User: A tryptophan, the only one in the target, lies on a strand of the site facing this antibody Fv. The target is a bacterial alpha-D-phosphohexomutase C-terminal domain-containing protein.

Target sequence: MTAKLGNPIYQRIDAPATPEQKDRLKKLSPDDVTATTLAGDAITAKLTKAPGNQAAIGGLKVTTAEGWFAARPSGTENVYKIYAESFKDEAHLQAIFTEAEAIVTSALG

Starting Fv: VH: QVQLQQSGAELVKPGASVKISCKASGYTFTSIYINWVKQRPGKGLEWIGQINTLIGVTNYNGKFKGKATLTADKSSSTAYMQFSSLTSEDSAVYFCARERFDFSYYFDYWGQGTTLTVSS VL: DIQMTQTTSSLSASLGDRVSISCRASQDIDNDVNWYQQKPDGTVKLLIHYAYVLHSGVPSRFSGSGFGTDYSLTITNLEQEDIATYFCQQTDNLPYTFGAGTKLEIK

A model of the two together, with the target as the first chain:
Amino acid sequence: MTAKLGNPIYQRIDAPATPEQKDRLKKLSPDDVTATTLAGDAITAKLTKAPGNQAAIGGLKVTTAEGWFAARPSGTENVYKIYAESFKDEAHLQAIFTEAEAIVTSALG
Amino acid sequence: QVQLQQSGAELVKPGASVKISCKASGYTFTSIYINWVKQRPGKGLEWIGQINTLIGVTNYNGKFKGKATLTADKSSSTAYMQFSSLTSEDSAVYFCARERFDFSYYFDYWGQGTTLTVSS
Amino acid sequence: DIQMTQTTSSLSASLGDRVSISCRASQDIDNDVNWYQQKPDGTVKLLIHYAYVLHSGVPSRFSGSGFGTDYSLTITNLEQEDIATYFCQQTDNLPYTFGAGTKLEIK
């Protein structure tokens, strides 16, 4: 049974990050991300710029045909935030969150 | 031309149930969470919850858990909100809104609102 | 739950004025603040997301600022069409929450 009180799929998770790791996340290039798949799907884009004319939100977004994740540093806490969406189901969404954390950890070194 | 078209006004009795619809059109899929917001006169805005219209994942404000049920028909891009056990406190205008993400979440398009009146 | 407080419930200003509307969060929300305009006919439009990012099609006389717990929406060169109620919203954590709104009137 998948129904729990509050269906626990939170849109965002927080992962620990030092100030140095947060700064590096803000400055990643797409080439720092060596993964080619995300949750069983081929990666279609790796993006490190947010829209906006004056101040870019730094971070990483990785897309596939079936979902995406994005990671950005917290400005005030020693964490970074991972956001994700699945176009398949809840199990796929959980896989995206798990692999996103691994991909970001690898890219940060 | 993104559009969220909501169903019409409802007048119902206490204890009844009602189902409000929100049909999305005019966009290709990049983010498909539909959020629901309550507005009573002079009371501001309260977030009820959200649903992913493709895979059915929901998140509820605890205040509305057990009161509101969110569903979606992914083939028609239509989200639904059903209330049960209505009271006069549920009289309000209800909005659906499309959620977008650009490193943070925001609601970029809102439906026109559906007025619900619960009257003895 | 994160409480969003707009202490000014209404304000009155003249055409061409500059006004600022304040919004305070009960905890740090890391710039995850949006501003919405609700016209007298009830229609709601997004103005700003992420504290300061102007939404496409919104006039440049609207701007947002702040950090941590304290945020503001500023409107310069007020126009008649700016008669509306303005709401802040946090999306840092579920449940999403809104301020009570600030009604702007042009005298």
């Amino acid at each position: 049974m998948t129904a729990k009180l509050g269906n626990p799929i939170y849109q965002r998770i927080d992962a620990p990050a030092t100030p140095e790791q947060k700064d590096r996340l803000k400055k990643l290039s797409p080439d720092d991300v060596t993964a080619t798949t995300l949750a069983g799907d081929a990666i279609t884009a790796k993006l490190t710029k947010a829209p906006g004319n004056q101040a870019a939100i730094g971070g990483l977004k990785v897309t596939t045909a079936e979902g995406w994740f994005a990671a950005r540093p917290s400005g005030t806490e020693n964490v970074y935030k991972i956001y994700a969406e699945s176009f398949k189901d809840e199990a796929h969404l959980q896989a995206i969150f798990t692999e996103a954390e691994a991909i970001v950890t690898s890219a940060l070194g | 031309q993104v559009q969220l078209q909501q169903s019409g006004a409802e007048l119902v009795k206490p204890g009844a149930s009602v189902k409000i619809s929100c049909k999305a059109s005019g966009y290709t899929f990049t983010s498909i969470y539909i959020n629901w917001v309550k507005q009573r006169p002079g009371k501001g805005l309260e977030w009820i919850g959200q649903i992913n219209t493709l895979i059915g994942v929901t998140n509820y404000n605890g205040k509305f858990k057990g009161k509101a049920t969110l569903t979606a028909d992914k083939s028609s891009s239509t989200a639904y909100m059903q209330f049960s056990s209505l009271t006069s406190e549920d009289s309000a205008v209800y909005f659906c809104a499309r959620e977008r993400f650009d490193f943070s979440y925001y609601f970029d398009y809102w439906g026109q609102g559906t007025t619900l009146t619960v009257s003895s | 739950d994160i409480q969003m407080t707009q202490t000014t419930s209404s304000l009155s200003a003249s055409l061409g004025d500059r006004v600022s509307i304040s919004c305070r969060a009960s905890q740090d929300i890391d710039n995850d603040v949006n501003w919405y305009q609700q016209k007298p006919d009830g229609t709601v439009k997004l103005l700003i997301h992420y504290a300061y990012v102007l939404h496409s099609g919104v006039p440049s006389r609207f701007s947002g600022s702040g950090f941590g717990t304290d945020y503001s929406l500023t409107i310069t060169n007020l126009e008649q069409e700016d008669i509306a109620t303005y709401f802040c919203q946090q999306t840092d954590n579920l449940p999403y929450t809104f301020g009570a709104g600030t009604k702007l009137e042009i005298k």

How should I read the comparisons?

Expert: Every structure and every effect on binding here is computed, with nothing measured. Each mutant is compared with the working design, the best so far. Numbering runs sequentially along each chain. Antibody residues are marked heavy or light, and all others, such as that tryptophan, Trp68, belong to the target.

User: What do heavy Ile32Asn and heavy Phe103Trp do?

Expert: They give a large predicted loss. Heavy Ile32 has no stable contact, but heavy Phe103, in CDR-H3, rests against target Ile57, Gly59, Leu60, Ala70 and Arg72, with a backbone hydrogen bond to Arg72. Tryptophan may be too bulky there, though the mutant cannot be placed reliably.

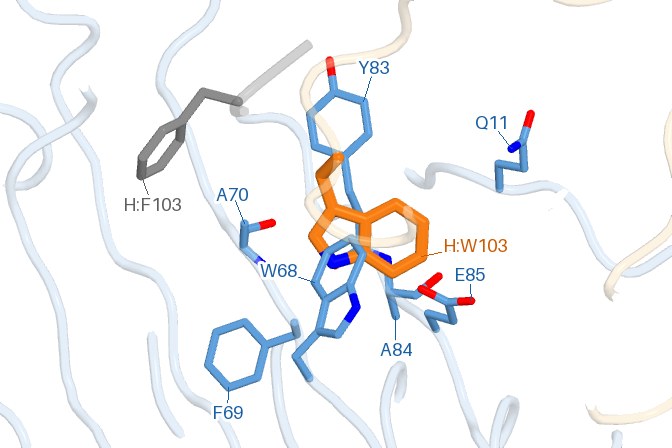
Heavy Phe103Trp is overlaid on the earlier pose near Trp68, Ala70 and Tyr83, with the old side chain gray, the new orange and target residues blue. Each close-up shows one of several predicted models, with close polar atoms joined by dashes; a bond that most other predictions lack is treated as absent in the text.

User: And light Asp30Asn with light Tyr50Pro?

Expert: Predicted affinity decreases. Light Asp30, in CDR-L1, forms a salt bridge with target Lys81 and hydrogen bonds to Ser74 and the Gly75 backbone. The neutral asparagine instead bonds to Lys26 in a different pose. In CDR-L2, proline gives up the contacts of light Tyr50 with Ile57 and Arg72, so either mutation could be responsible.

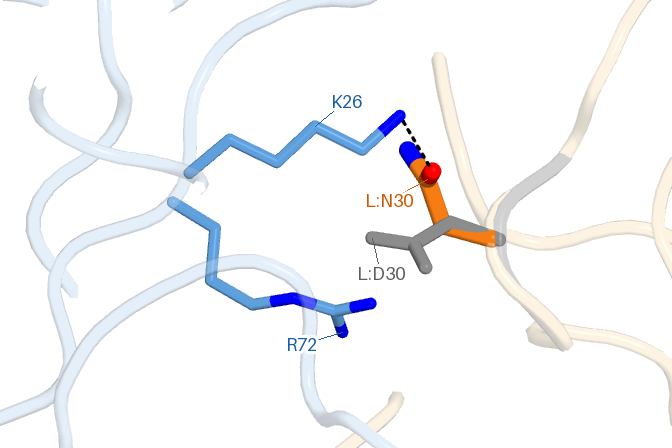
Light Asp30Asn is shown with Lys26 and Arg72, the two designs superposed.

User: How about light Asn31Asp and light Tyr52Ser?

Expert: The pair is predicted to be neutral. Light position 31 makes no lasting contact either way, and serine drops the packing of light Tyr52 against target Ala55, suggesting that this loop contact is dispensable. Neither mutation is kept.

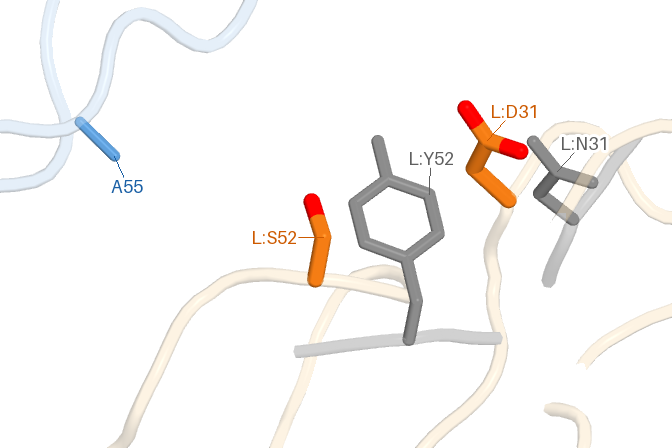
Light Tyr52Ser and light Asn31Asp appear with Ala55.

User: What follows from heavy Phe103Asn and light Asn93Tyr?

Expert: The calculation strongly disfavors them. Light Asn93 only grazes target Arg12, whereas heavy Phe103 covers a largely nonpolar patch that probably suits a small amide poorly. No dependable pose emerges to confirm this.

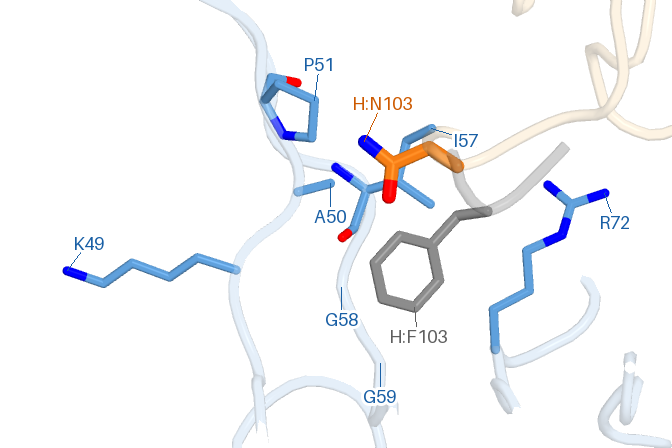
Heavy Phe103Asn is overlaid on the earlier pose beside Ile57, Gly59 and Arg72.

User: What about heavy Ile55Leu with light Tyr52Ser?

Expert: Predicted affinity is essentially unchanged. In CDR-H2, leucine turns a glancing contact with target Phe87 into packing, while serine again loses Ala55. The starting Fv remains the working design.

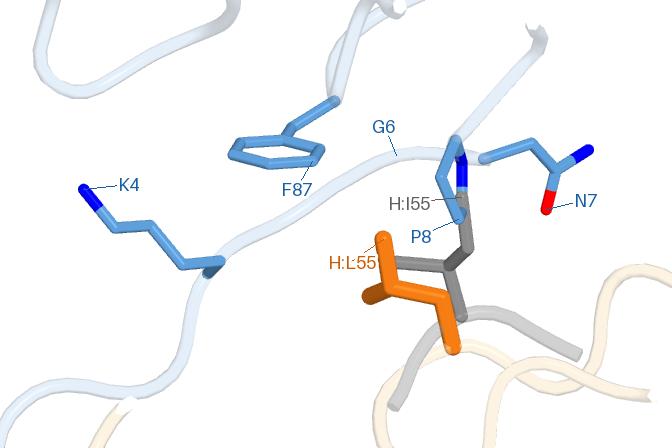
Heavy Ile55Leu is shown near Asn7, Pro8 and Phe87, the designs superposed.

User: And heavy Asp102Glu with light Tyr50Gly?

Expert: This mutant is predicted to be neutral and is not kept. Glutamate loses the contact of heavy Asp102 with target Pro51, and glycine removes the tyrosine's packing on Ile57 and Arg72 and its hydrogen bond to Arg72. These contacts apparently matter less than the structure suggests.

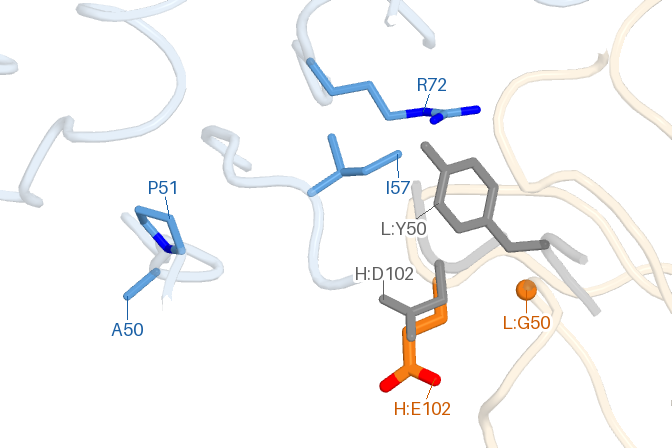
Light Tyr50Gly and heavy Asp102Glu appear with Pro51, Ile57 and Arg72.

User: How do heavy Tyr33Arg and heavy Thr53Pro fare?

Expert: They bring a predicted gain, and both enter the working design. Heavy Tyr33, in CDR-H1, packs against target Glu85, while arginine only brushes Glu85 and Gln11. Heavy position 53 has no stable contact before or after. Elsewhere, light Asp30 gains a salt bridge to Arg72. A positive charge near Glu85 may help, but the local contacts do not clearly explain the gain.

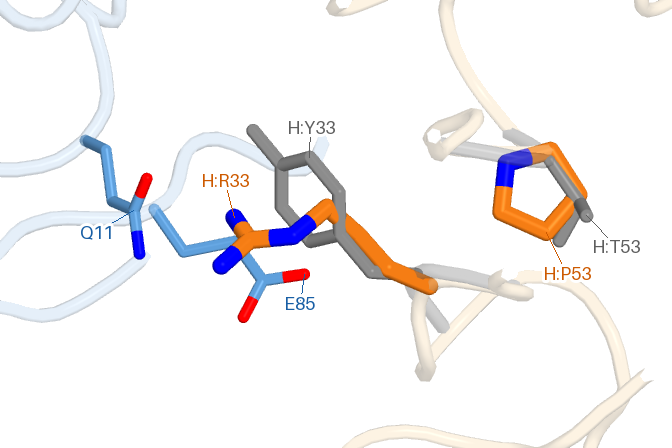
Heavy Tyr33Arg and heavy Thr53Pro are drawn with Gln11 and Glu85.

User: What do heavy Asn59Tyr and light Asp30Gln do?

Expert: They are expected to reduce affinity sharply. Glutamine lacks the aspartate's salt bridges to target Arg72 and Lys81, making just a backbone hydrogen bond to Arg72. The tyrosine bonds to the backbone of Lys4 and Gly6 in place of Asn7, and the pose shifts. The missing charge is a plausible cause.

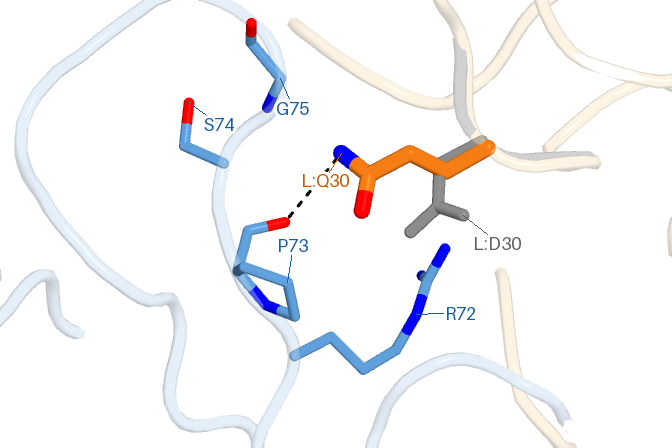
Light Asp30Gln is shown beside Arg72, Ser74 and Gly75, the designs superposed.

User: And light Asp30Arg with light Tyr50His?

Expert: The predicted loss is large. Arginine puts a positive charge where aspartate pairs with target Arg72 and Lys81, and histidine replaces another partner of Arg72. Repulsion seems likely, but the mutant has no trustworthy pose.

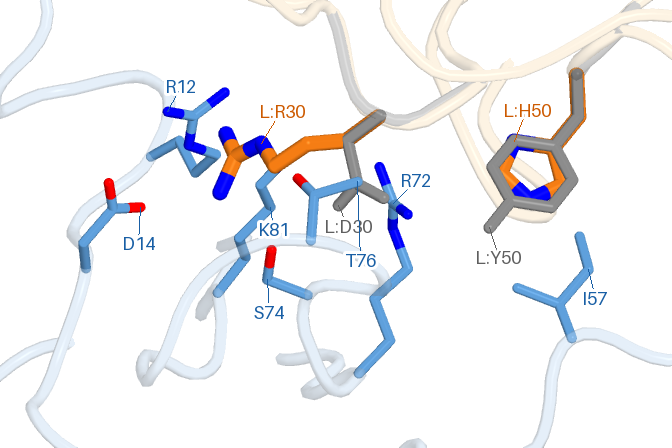
Light Asp30Arg and light Tyr50His are overlaid on the earlier pose near Ile57, Arg72 and Lys81.

User: What about heavy Leu54Asn and heavy Tyr105Asp?

Expert: Predicted affinity decreases steeply. Heavy Leu54 normally lies against target Phe87, and heavy Tyr105, in CDR-H3, against Gln11 and Tyr83. In a different pose, asparagine meets Ile9, while aspartate contacts Tyr83 and pairs with Arg12. The new salt bridge seemingly cannot make up for the lost hydrophobic surface.

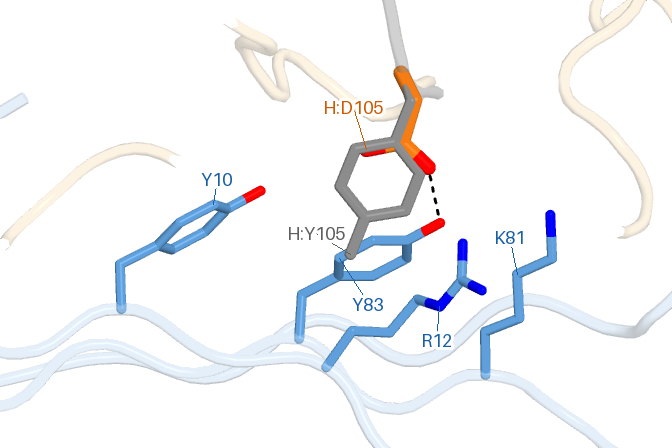
Heavy Tyr105Asp is shown with Arg12, Lys81 and Tyr83, the designs superposed.

User: How does heavy Tyr105Trp do with light Leu94Lys?

Expert: The combination is predicted to be deleterious. Tryptophan keeps target Tyr83 and trades Gln11 for Trp68, while lysine hydrogen-bonds to Gln11, which the leucine hardly reaches. Heavy Arg33 gains a salt bridge to Glu85, and light Tyr50 loses its bond to Arg72. These mixed changes leave the loss unexplained.

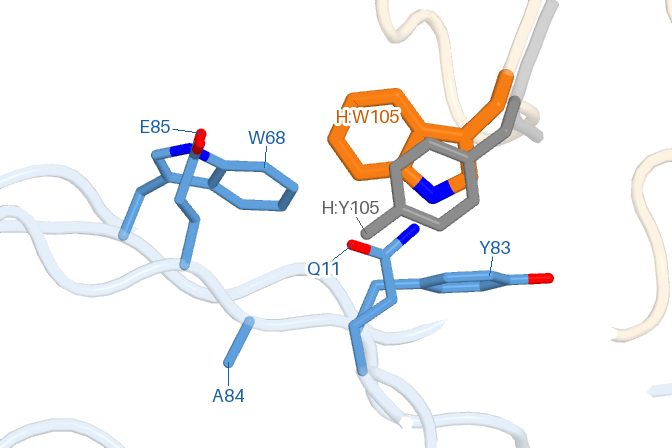
Heavy Tyr105Trp appears among Gln11, Trp68 and Tyr83.

User: And heavy Phe101Leu with light Asp92Gln?

Expert: They are disfavored by the calculation. Heavy Phe101, in CDR-H3, sits against target Trp68, Ala70 and Tyr83, and leucine exchanges Ala70 for Tyr10 as the pose shifts. In CDR-L3, glutamine keeps the backbone bond to Arg12 but forfeits the salt bridges to Arg12 and Lys81. Both the ring and the charge may matter.

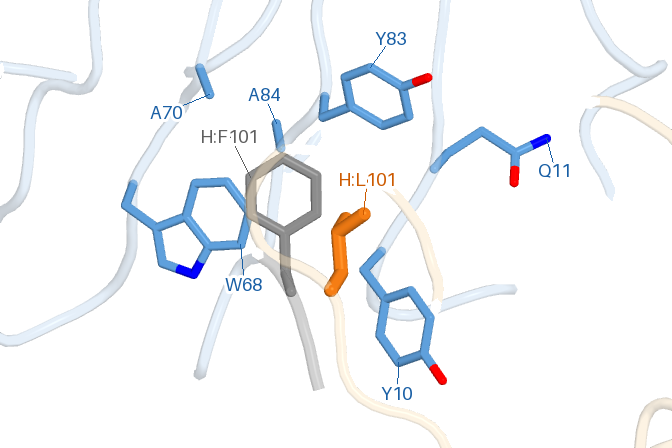
Heavy Phe101Leu is drawn with Tyr10, Trp68, Ala70 and Tyr83.

User: What comes of heavy Thr58Leu and heavy Tyr105His?

Expert: A large loss is predicted. Neither residue at heavy position 58 holds a contact. Histidine leaves the tyrosine's partners, target Gln11 and Tyr83, for Tyr10 in a shifted pose. The smaller, more polar ring may seat CDR-H3 less well.

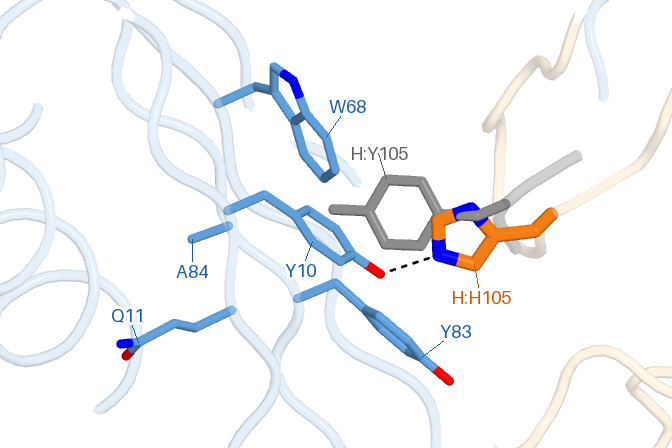
Heavy Tyr105His is shown near Tyr10, Gln11 and Tyr83.

User: What about heavy Phe103Asp with light Tyr52Asn?

Expert: This is predicted to be strongly deleterious. Light Tyr52 only skims the target loop around Ala56, whereas replacing heavy Phe103 puts a charge on the patch around Ile57 and Leu60. Stripping water from a carboxylate there is probably costly despite nearby Arg72, though the mutant's placement is uncertain.

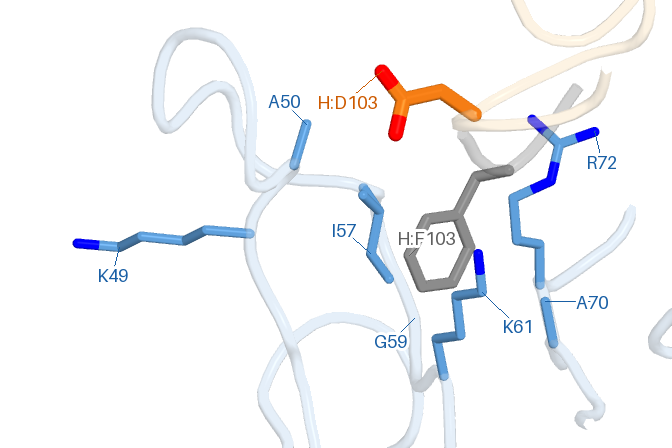
Heavy Phe103Asp appears with Ile57, Lys61, Ala70 and Arg72.

User: And heavy Ser104Met with light Asp92Glu?

Expert: They are expected to enhance affinity, and both join the working design. Methionine lightly touches target Arg72 and Tyr83, where serine has no stable contact. Glutamate preserves the salt bridges to Arg12 and Lys81 and the backbone bond to Arg12. Better filling or longer reach could help, but the two cannot be separated.

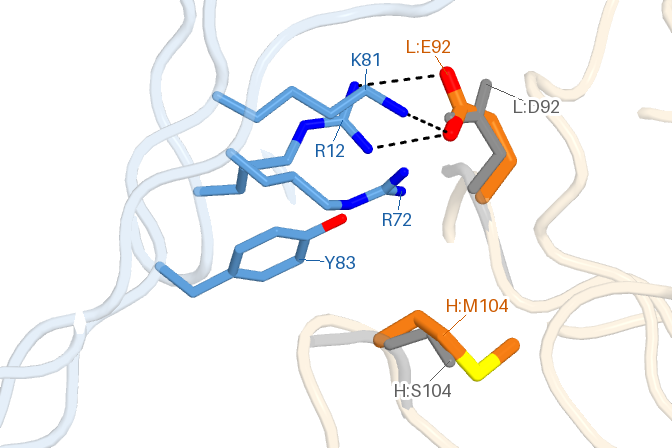
Light Asp92Glu and heavy Ser104Met are drawn with Arg12, Arg72, Lys81 and Tyr83.

User: How do heavy Asp102Asn and heavy Phe103Leu fare?

Expert: Predicted affinity decreases greatly. Heavy position 102 is marginal in both forms. Leucine retains target Ile57 and the backbone bond to Arg72, but loses the ring's packing on Gly59, Leu60, Ala70, Ala71 and Arg72. Hydrophobicity alone appears insufficient without the phenyl ring's shape.

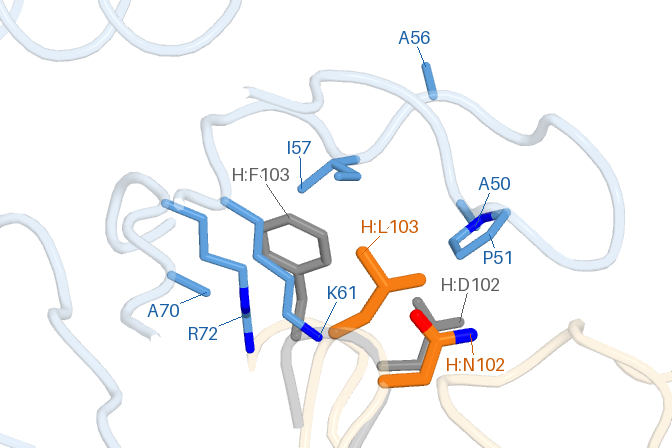
Heavy Phe103Leu and heavy Asp102Asn appear near Ala50, Ile57, Ala70 and Arg72.

User: What do heavy Pro53Thr and light Asp28Pro do?

Expert: They are predicted to be beneficial, and both are carried forward. Heavy position 53 returns to threonine, still without a stable contact. In CDR-L1, proline keeps the packing against target Thr76 but loses the hydrogen bond. Elsewhere, light Asn93 now bonds to Arg12, light Tyr96 bonds to Gln11, and heavy Ile55 meets Asp89. Proline may steady its loop, though neither mutation is tested alone.

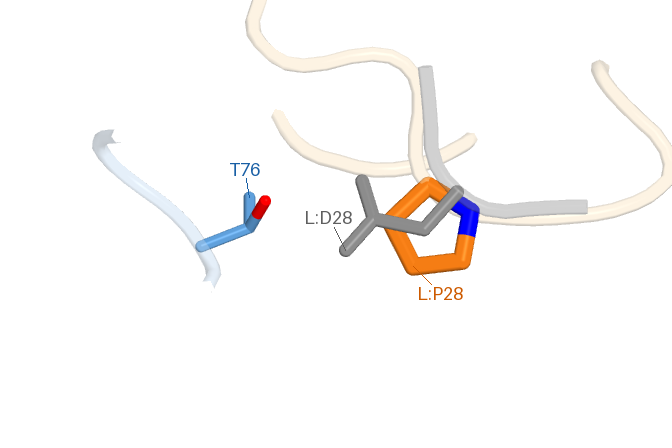
Light Asp28Pro is shown beside Thr76.

User: And heavy Phe101Val with light Asp30Glu?

Expert: The calculation strongly disfavors this mutant. Valine trades target Ala70 for Tyr10, and glutamate keeps the salt bridge to Lys81 but loses the one to Arg72. The pose shifts, and heavy Phe103 slips off Gly59. The smaller hydrophobe, the longer acid or both may disturb the fit.

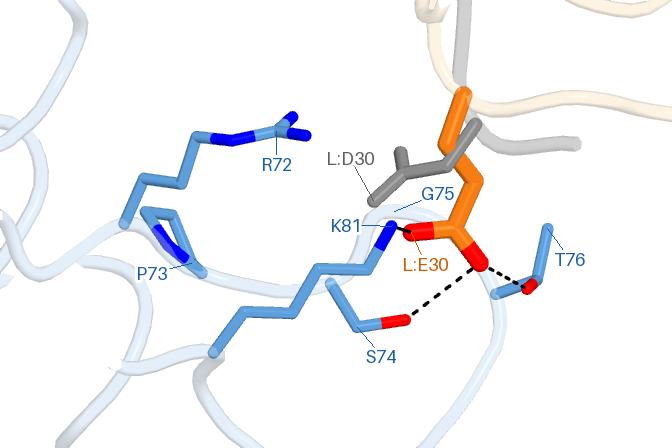
Light Asp30Glu is drawn with Arg72, Ser74, Thr76 and Lys81.

User: Which design is best overall?

Expert: It is the working design with heavy Tyr33Arg, heavy Ser104Met, light Asp28Pro and light Asp92Glu. It shows a large predicted gain over the start, and its interface is modelled with confidence.

Final Fv: VH: QVQLQQSGAELVKPGASVKISCKASGYTFTSIRINWVKQRPGKGLEWIGQINTLIGVTNYNGKFKGKATLTADKSSSTAYMQFSSLTSEDSAVYFCARERFDFMYYFDYWGQGTTLTVSS VL: DIQMTQTTSSLSASLGDRVSISCRASQPIDNDVNWYQQKPDGTVKLLIHYAYVLHSGVPSRFSGSGFGTDYSLTITNLEQEDIATYFCQQTENLPYTFGAGTKLEIK

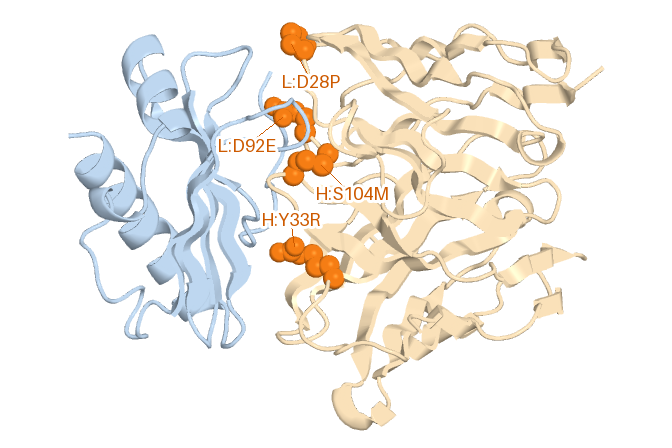
The whole final complex shows the target in pale blue, the binder in pale orange and side chains that differ from the start as orange spheres.

User: So what does this target want from a binder?

Expert: The predictions favor aromatic CDR-H3 side chains on the target's strands, with light-chain acids meeting the basic residues alongside. Because the mutations come in pairs, each position's role is an inference.

Heavy Phe103 covers the patch around Ile57, Leu60 and Ala70, and every replacement tried, whether larger, smaller or polar, accompanies a large predicted loss. Phenylalanine is also favored at heavy 101, against Trp68 and Tyr83, and tyrosine at heavy 105, against Gln11 and Tyr83.

Target Arg72 and Lys81 pair with light Asp30, where even glutamate appears only in a disfavored mutant, and with light Asp32, which is never varied. Arg12 and Lys81 suit an acid at light 92, a glutamate in the best design.

The predicted gains leave those rings and charges intact while adding arginine at heavy 33, methionine at heavy 104 and proline at light 28. Light 50 and light 52 can tolerate small side chains. The calculations argue against resizing the central rings, making them polar, or neutralizing or reversing the acids that face Arg12, Arg72 and Lys81.